The target is the heat-responsive suppressor HrsA from Spirochaetota.

Target sequence: MPVLCDFIGQDGFLLHPGFGDARSLFASMLPALGSKCRTEDHEKLLDGLLSREELSSTAIGHECAVPHIHSDLVSETGIVIAVLDRSLDFGEELPVRIVCLLAGPVGETNQHLQLLSRVCQFLYDDEFRARMIACTTVDELRDLVQKRDAR

Starting minibinder: MKEALKEILELAEKAAKNKKDNPLARFLMNLFRDLLEEVAESGDEEKVKEFSASFLEFISFAKKVIDDDDDDDSEENRELLEEIQEIIKKIVQ

Predicted complex (target, then binder):
Amino acid sequence: MPVLCDFIGQDGFLLHPGFGDARSLFASMLPALGSKCRTEDHEKLLDGLLSREELSSTAIGHECAVPHIHSDLVSETGIVIAVLDRSLDFGEELPVRIVCLLAGPVGETNQHLQLLSRVCQFLYDDEFRARMIACTTVDELRDLVQKRDAR
Amino acid sequence: MKEALKEILELAEKAAKNKKDNPLARFLMNLFRDLLEEVAESGDEEKVKEFSASFLEFISFAKKVIDDDDDDDSEENRELLEEIQEIIKKIVQ
């Protein structure tokens, strides 16, 4: 069974990152992709994420958003999870506290469907979301997600 | 194959527009539509079949999200998903 945590690097869990808007938040999340995306390509990938977001919002309700992009700038799929210490206005009056960002290569459509569906299934669970928001350390957040993903 | 894919894409777009007040349902249908378009543009019928089979697993969650949303549009969206599912079963057989 695909496991979400196989696609989240060691630095892929962010607790209370600083942000001013969605663009600045995503920019702070991209470095966690590590070698999956070259640093010099981050600005282009960021532009793509925001353009994709403008076509159809990735806010899914329950204070969650799942921004994602397929790009040849990304060598293998990566997921970055952030829990915010305040609401981000994600457009259409949907406030967001949890962001799961996925970036991956063009052509991995089965993998992306499975991973994004799995993320949505985790975030559909009211108790799981409440536990994510209550985390006070990155290790706590990582352990919570790993434990859920192992089930 | 091309005509079935066009029909699925039209149904998915309709379902996504119907659930404006259910962001998760809208997200799931948009995700499916976008990925199916990408796979269809590849021109690789085997990839379309593989992706379509993965959708059958995905659709049970989408149905749950729609069924949990007790609004007037839930029955129409369930019917759209069932229609998509039947077309996909023909593709993957």

All structures here are computed, and so is every verdict on whether an edit helps, harms or spares binding.

The first trial combines Phe58Ile and Phe61Ile in the binder's third helix, and is predicted to bind far worse than the starting design. Ile58 keeps the target's Leu113 and adds Ser117, but Ile61 touches only Gln121, where phenylalanine also covered Cys120 and Tyr124. The shorter, branched side chains probably cover this target helix less well.

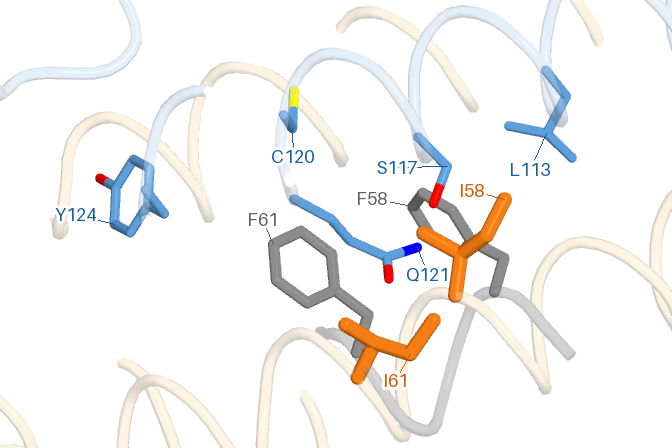
Phe58Ile and Phe61Ile by the target's Leu113, Ser117, Cys120, Gln121 and Tyr124, with old side chains gray, new ones orange and target residues blue. Each close-up shows one of several predicted models, with close polar atoms joined by dashes; the description keeps to bonds found in a majority of the models.

Phe27Ser and Leu28Tyr, in the second helix, are predicted to impair binding greatly. Phe27 lies against the target's Thr58, Ile60, Val66, His68 and Cys120. Serine keeps only Ile60 and adds a hydrogen bond to the Ala59 backbone, likely poor compensation for a buried ring. Tyr28, like leucine, meets Cys120.

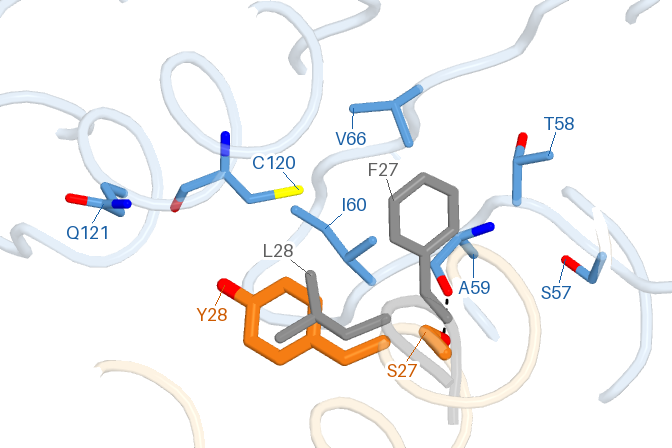
Phe27Ser and Leu28Tyr near the target's Ala59, Ile60, Val66 and Cys120.

With Phe51Trp and Glu75Lys, the design is predicted to bind better. In the third helix, Trp51 keeps the target's Asn110 but gives up Thr109, Leu113 and a backbone hydrogen bond, while the binder's Ser54 and Phe58 pick up the target's Gln114 and Ser117. Position 75, in the fourth helix, has no lasting contact either way. The contacts leave the gain unexplained, and both edits enter the running best.

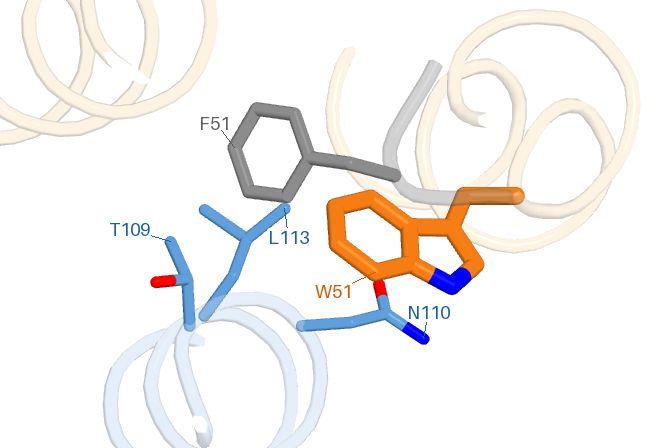
Phe51Trp beside the target's Thr109, Asn110 and Leu113.

Phe27Met with Ser54His is much less likely to bind than the running best, by the model. Methionine loses the target's His68 and Cys120, whereas His54 keeps the hydrogen bond to Gln114 and adds Asn110 and Leu113. A flexible chain may be a poor substitute for the flat ring at position 27.

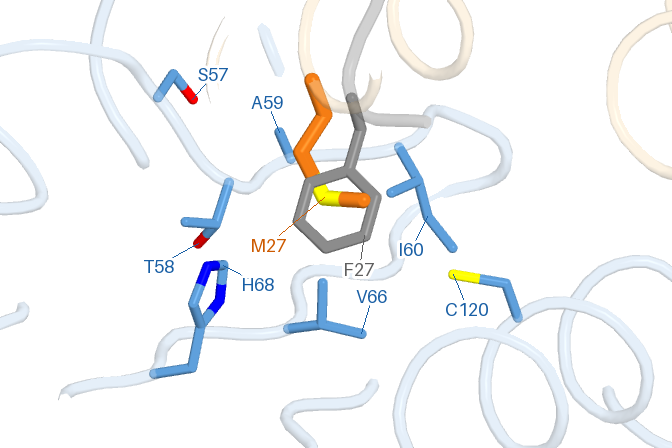
Phe27Met among the target's Thr58, Ile60, Val66, His68 and Cys120.

Phe27Ile and Glu38Ser are predicted to diminish binding sharply. Isoleucine falls short of the target's Cys120, Ser38 in the second helix loses glutamate's hydrogen bond to Thr109, and the binder shifts position. Being hydrophobic may not be enough at position 27, though either edit could be responsible.

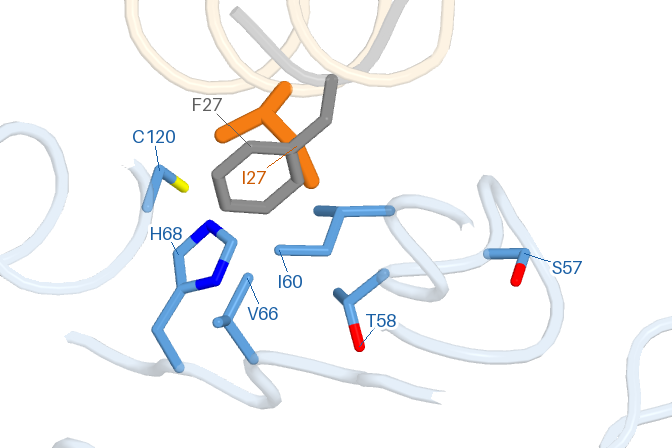
Phe27Ile near the target's Thr58, Ile60, Val66, His68 and Cys120.

Lys17Glu and Asp68Asn leave predicted binding about the same and are not kept. Position 17, in the first helix, stays clear of the target. Asn68, in the third, retains aspartate's hydrogen bond to the target's Tyr124, suggesting that this bond needs no charge.

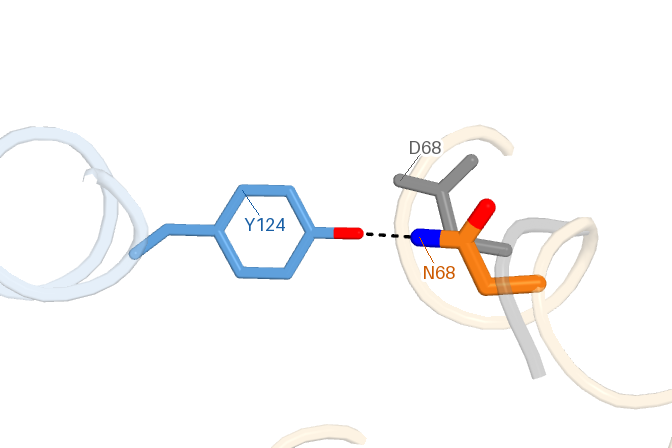
Asp68Asn beside the target's Tyr124.

The design with Pro23His and Phe61His is predicted to bind far worse. In the second helix, His23 keeps the target's Ile60 and Leu94 but loses Gly61. His61 holds none of phenylalanine's contacts, and the binder settles differently. A smaller, polar ring seems ill suited to the surface around the target's Cys120 and Tyr124.

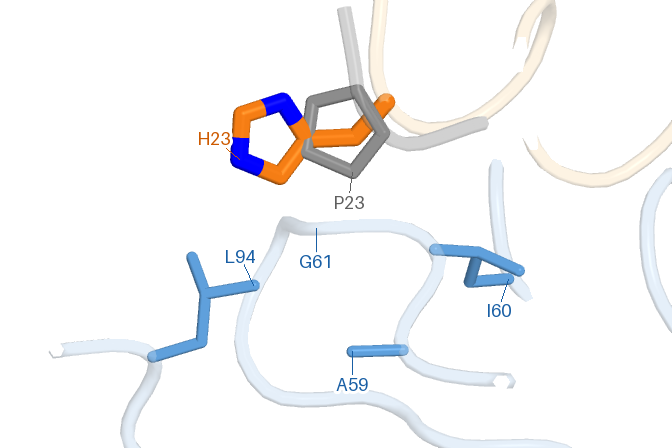
Pro23His near the target's Ile60, Gly61 and Leu94.

Ser60Asp and Lys64Glu, in the third helix, make little difference to predicted binding, so the running best stands. Position 60 has no stable contact before or after, and Glu64 rests on the target's Tyr124 as lysine did. That contact probably relies on the side chain's carbon stem more than its charge.

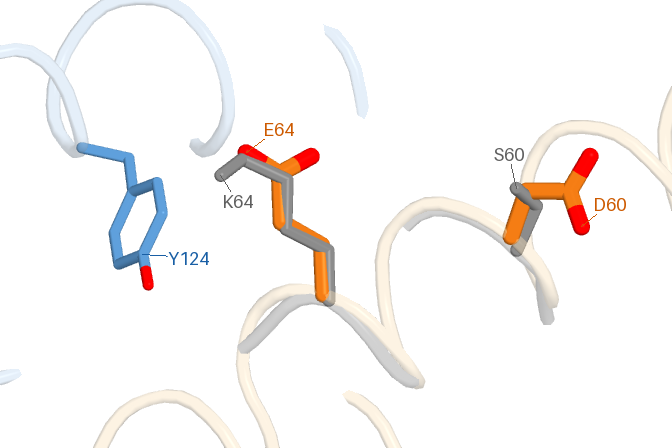
Ser60Asp and Lys64Glu with the target's Tyr124.

Leu24Phe with Lys64Leu is predicted to impair binding. Phe24, in the second helix, preserves the backbone hydrogen bond to the target's Ile60 and the packing on Ile60, Cys120 and Tyr124, and adds His62. Leu64 still meets Tyr124. The binder's Leu31 and Phe58, however, lose the target's Leu113 and Ser117, so extra bulk may disturb the fit nearby.

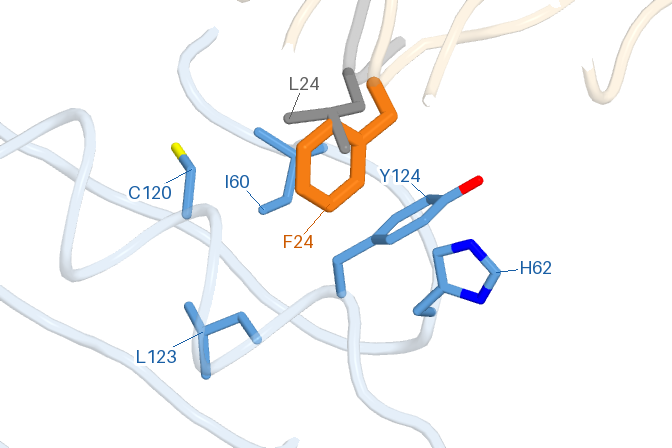
Leu24Phe among the target's Ile60, His62, Cys120 and Tyr124.

Glu38Ser and Trp51His together are about as likely to bind as the running best, by the model, and are set aside. Ser38 only grazes the target's Thr109, while His51 stays against Asn110 and hydrogen-bonds to it. This polar edge appears tolerant, which points to Phe27Ile as the likelier cause of the earlier loss with Glu38Ser.

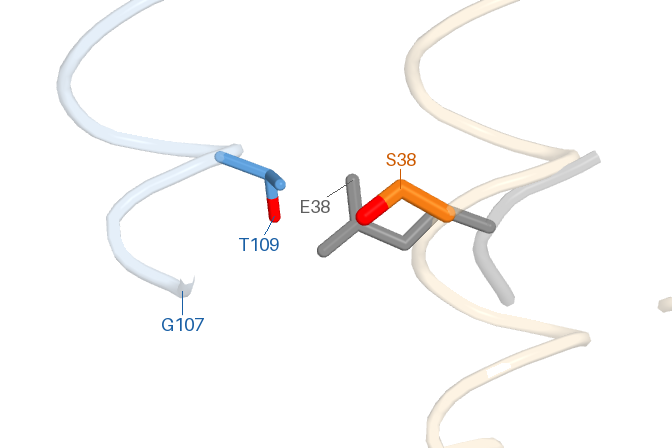
Glu38Ser near the target's Gly107 and Thr109.

For Arg26Lys with Phe61Ser, the prediction is much worse binding. Lys26, in the second helix, maintains arginine's salt bridge to the target's Glu92. Ser61 hydrogen-bonds to Gln121 but leaves Cys120 and Tyr124, and the binder's Leu24 and Leu28 also lose Cys120. The missing ring is the more plausible cause.

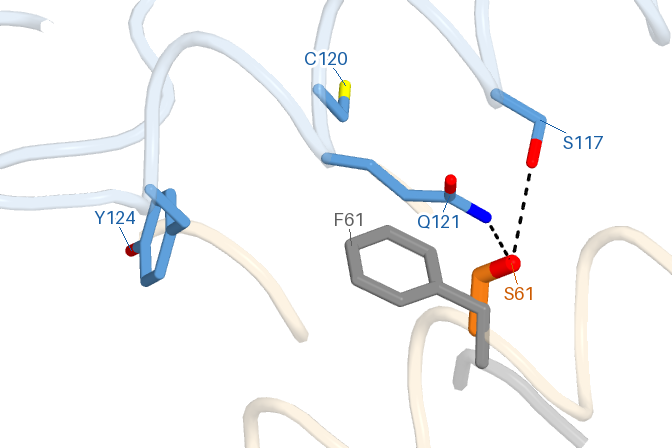
Phe61Ser near the target's Cys120, Gln121 and Tyr124.

Phe27Leu and Leu28Ser are predicted to diminish binding greatly. Of phenylalanine's partners on the target, Leu27 retains only Val66, and Ser28 loses Cys120. Shrinking both neighbors probably hollows out the hydrophobic center of the interface.

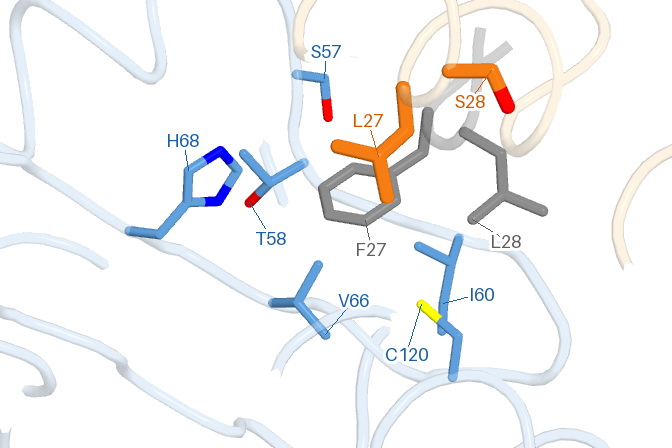
Phe27Leu and Leu28Ser near the target's Ile60, Val66, His68 and Cys120.

Pairing Leu24Phe with Phe27Trp makes the design far less likely to bind, by the model. Both larger residues keep their predecessors' contacts, although the binder's Pro23 and Lys64 slip off the target's Ile60 and Tyr124. Crowding is possible, but the contacts scarcely explain so large a drop.

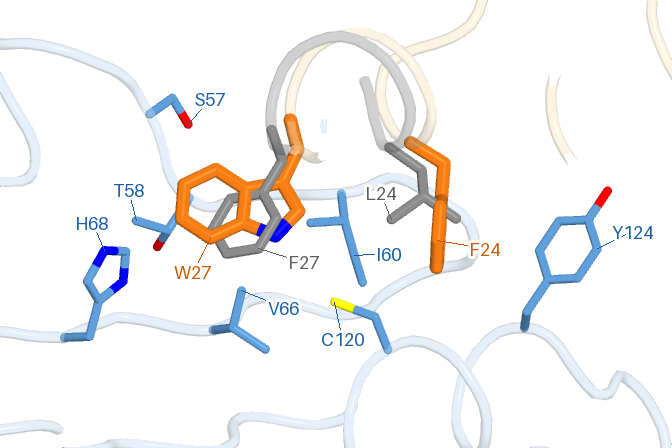
Leu24Phe and Phe27Trp among the target's Ile60, Val66, His68, Cys120 and Tyr124.

Pro23Ser with Leu24Phe is predicted to bind much worse. Serine loses the target's Gly61 and Leu94, position 24 loses its backbone hydrogen bond to Ile60, and the binder moves. Proline's rigid ring may help hold the start of the second helix against this target loop.

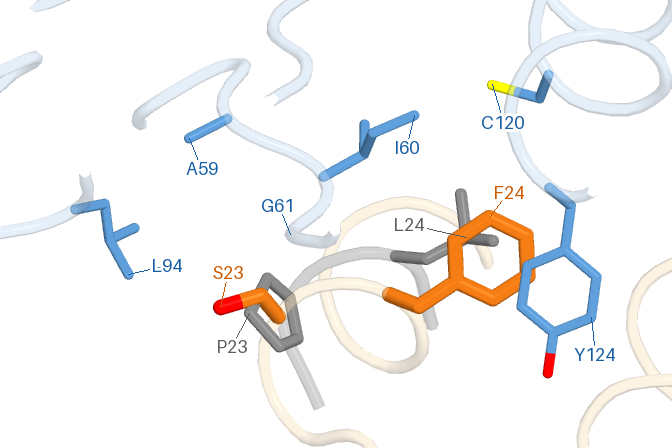
Pro23Ser and Leu24Phe near the target's Ile60, Gly61, Leu94 and Tyr124.

Phe27Trp and Lys64Val are predicted to impair binding severely. Tryptophan adds the target's Leu116 and a hydrogen bond to the Val66 backbone, but Val64 misses Tyr124, and the binder's Leu28 and Leu31 lose the target's Cys120 and Leu113. The larger ring may gain contacts at its neighbors' expense.

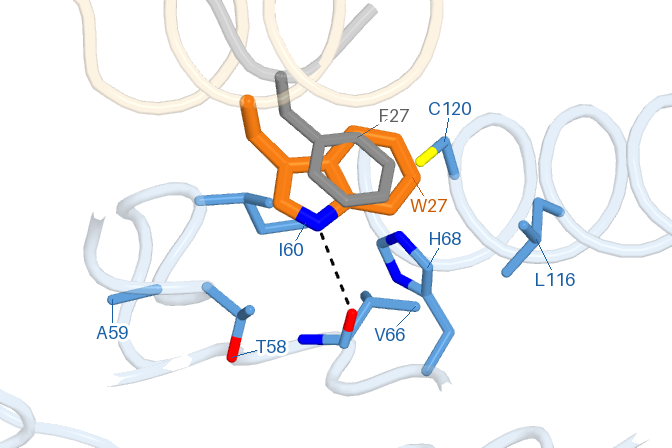
Phe27Trp among the target's Ile60, Val66, His68, Leu116 and Cys120.

With Phe58Val and Phe61Leu, binding is predicted to be far worse. Val58 keeps the target's Leu113 but loses Ser117, and Leu61 keeps Cys120 and Gln121 but loses Tyr124. Both remain hydrophobic, so reach and shape seem to matter here.

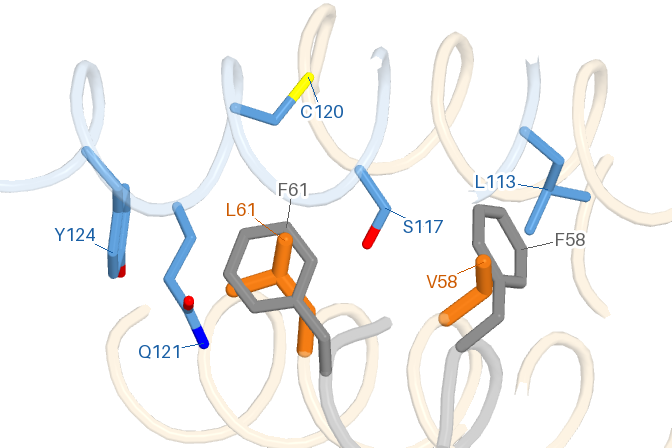
Phe58Val and Phe61Leu along the target's Leu113, Ser117, Cys120, Gln121 and Tyr124.

Phe58Ile with Asp68Phe is much less likely to bind, by the model. Ile58 touches the target's Leu113 but not Ser117, and Phe68, whose ring cannot make aspartate's hydrogen bond, only brushes Tyr124. Either change could account for the decline.

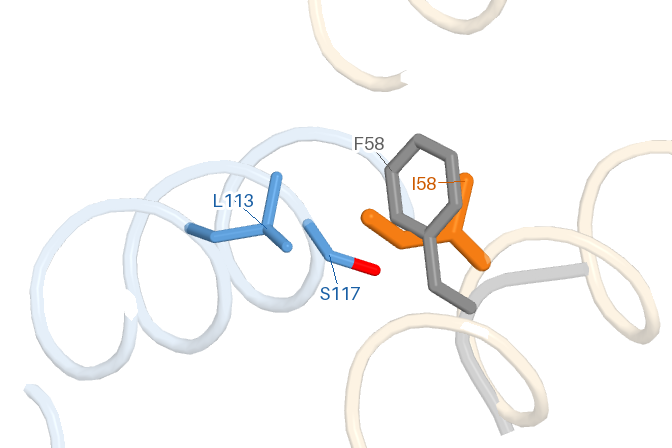
Phe58Ile beside the target's Leu113 and Ser117.

Glu7Lys and Leu35Thr are predicted to boost binding, and both join the running best. Position 7, in the first helix, makes no persistent contact. Thr35, in the second, meets the target's Thr109 and Leu113 as leucine did, while the binder's Trp51 gains Thr109 and Ser54 hydrogen-bonds to Asn110. A smaller, more polar residue may let this edge settle closer, but the two edits' effects cannot be separated.

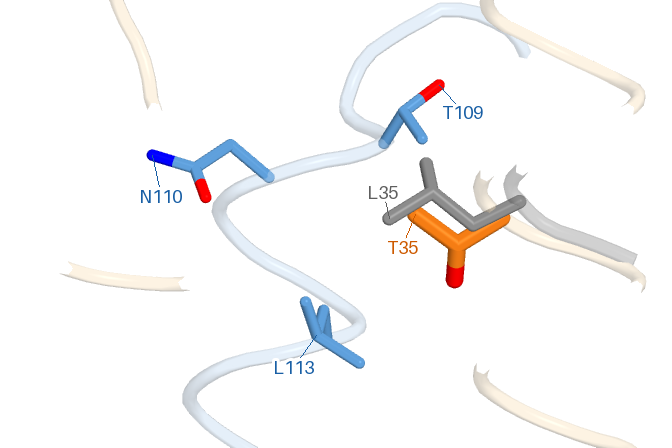
Leu35Thr near the target's Thr109, Asn110 and Leu113.

This design, carrying Glu7Lys, Leu35Thr, Phe51Trp and Glu75Lys, is the overall best. It is predicted to bind far better than the start, with a confidently modelled interface.

Final sequence: MKEALKKILELAEKAAKNKKDNPLARFLMNLFRDTLEEVAESGDEEKVKEWSASFLEFISFAKKVIDDDDDDDSKENRELLEEIQEIIKKIVQ

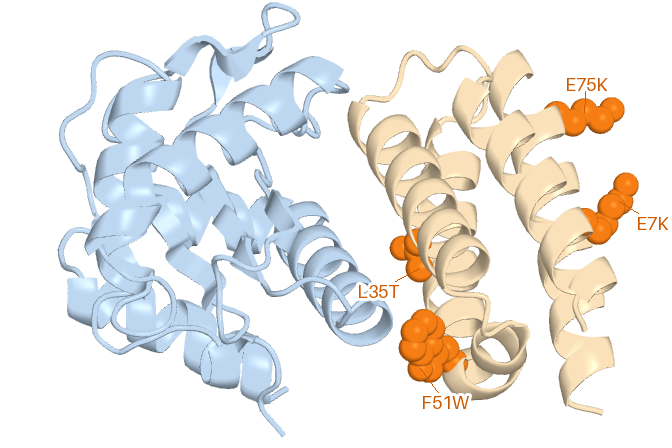
The final complex, with the target pale blue, the binder pale orange and the side chains that differ from the start as orange spheres.

Against HrsA, the predictions favor a hydrophobic center built on three binder phenylalanines: Phe27 against the target's Thr58, Ile60, Val66, His68 and Cys120, Phe58 on Leu113 and Ser117, and Phe61 across Cys120, Gln121 and Tyr124. Every design replacing one fares far worse in the model, though always alongside a second edit. The predictions also favor keeping the binder's Pro23 and Leu24 at the target's Ile60 loop, and its Leu28 on Cys120.

The rim appears more forgiving. The binder's position 26 offers a positive charge to the target's Glu92, position 68 a hydrogen-bonding group to Tyr124, and position 64 a long side chain of either charge. Near the target's Thr109 and Asn110, the favored design has Thr35 and Trp51, and Ser38 with His51 is tolerated. By these predictions, the things to avoid are shrinking or enlarging the central side chains and trading their packing for an isolated hydrogen bond.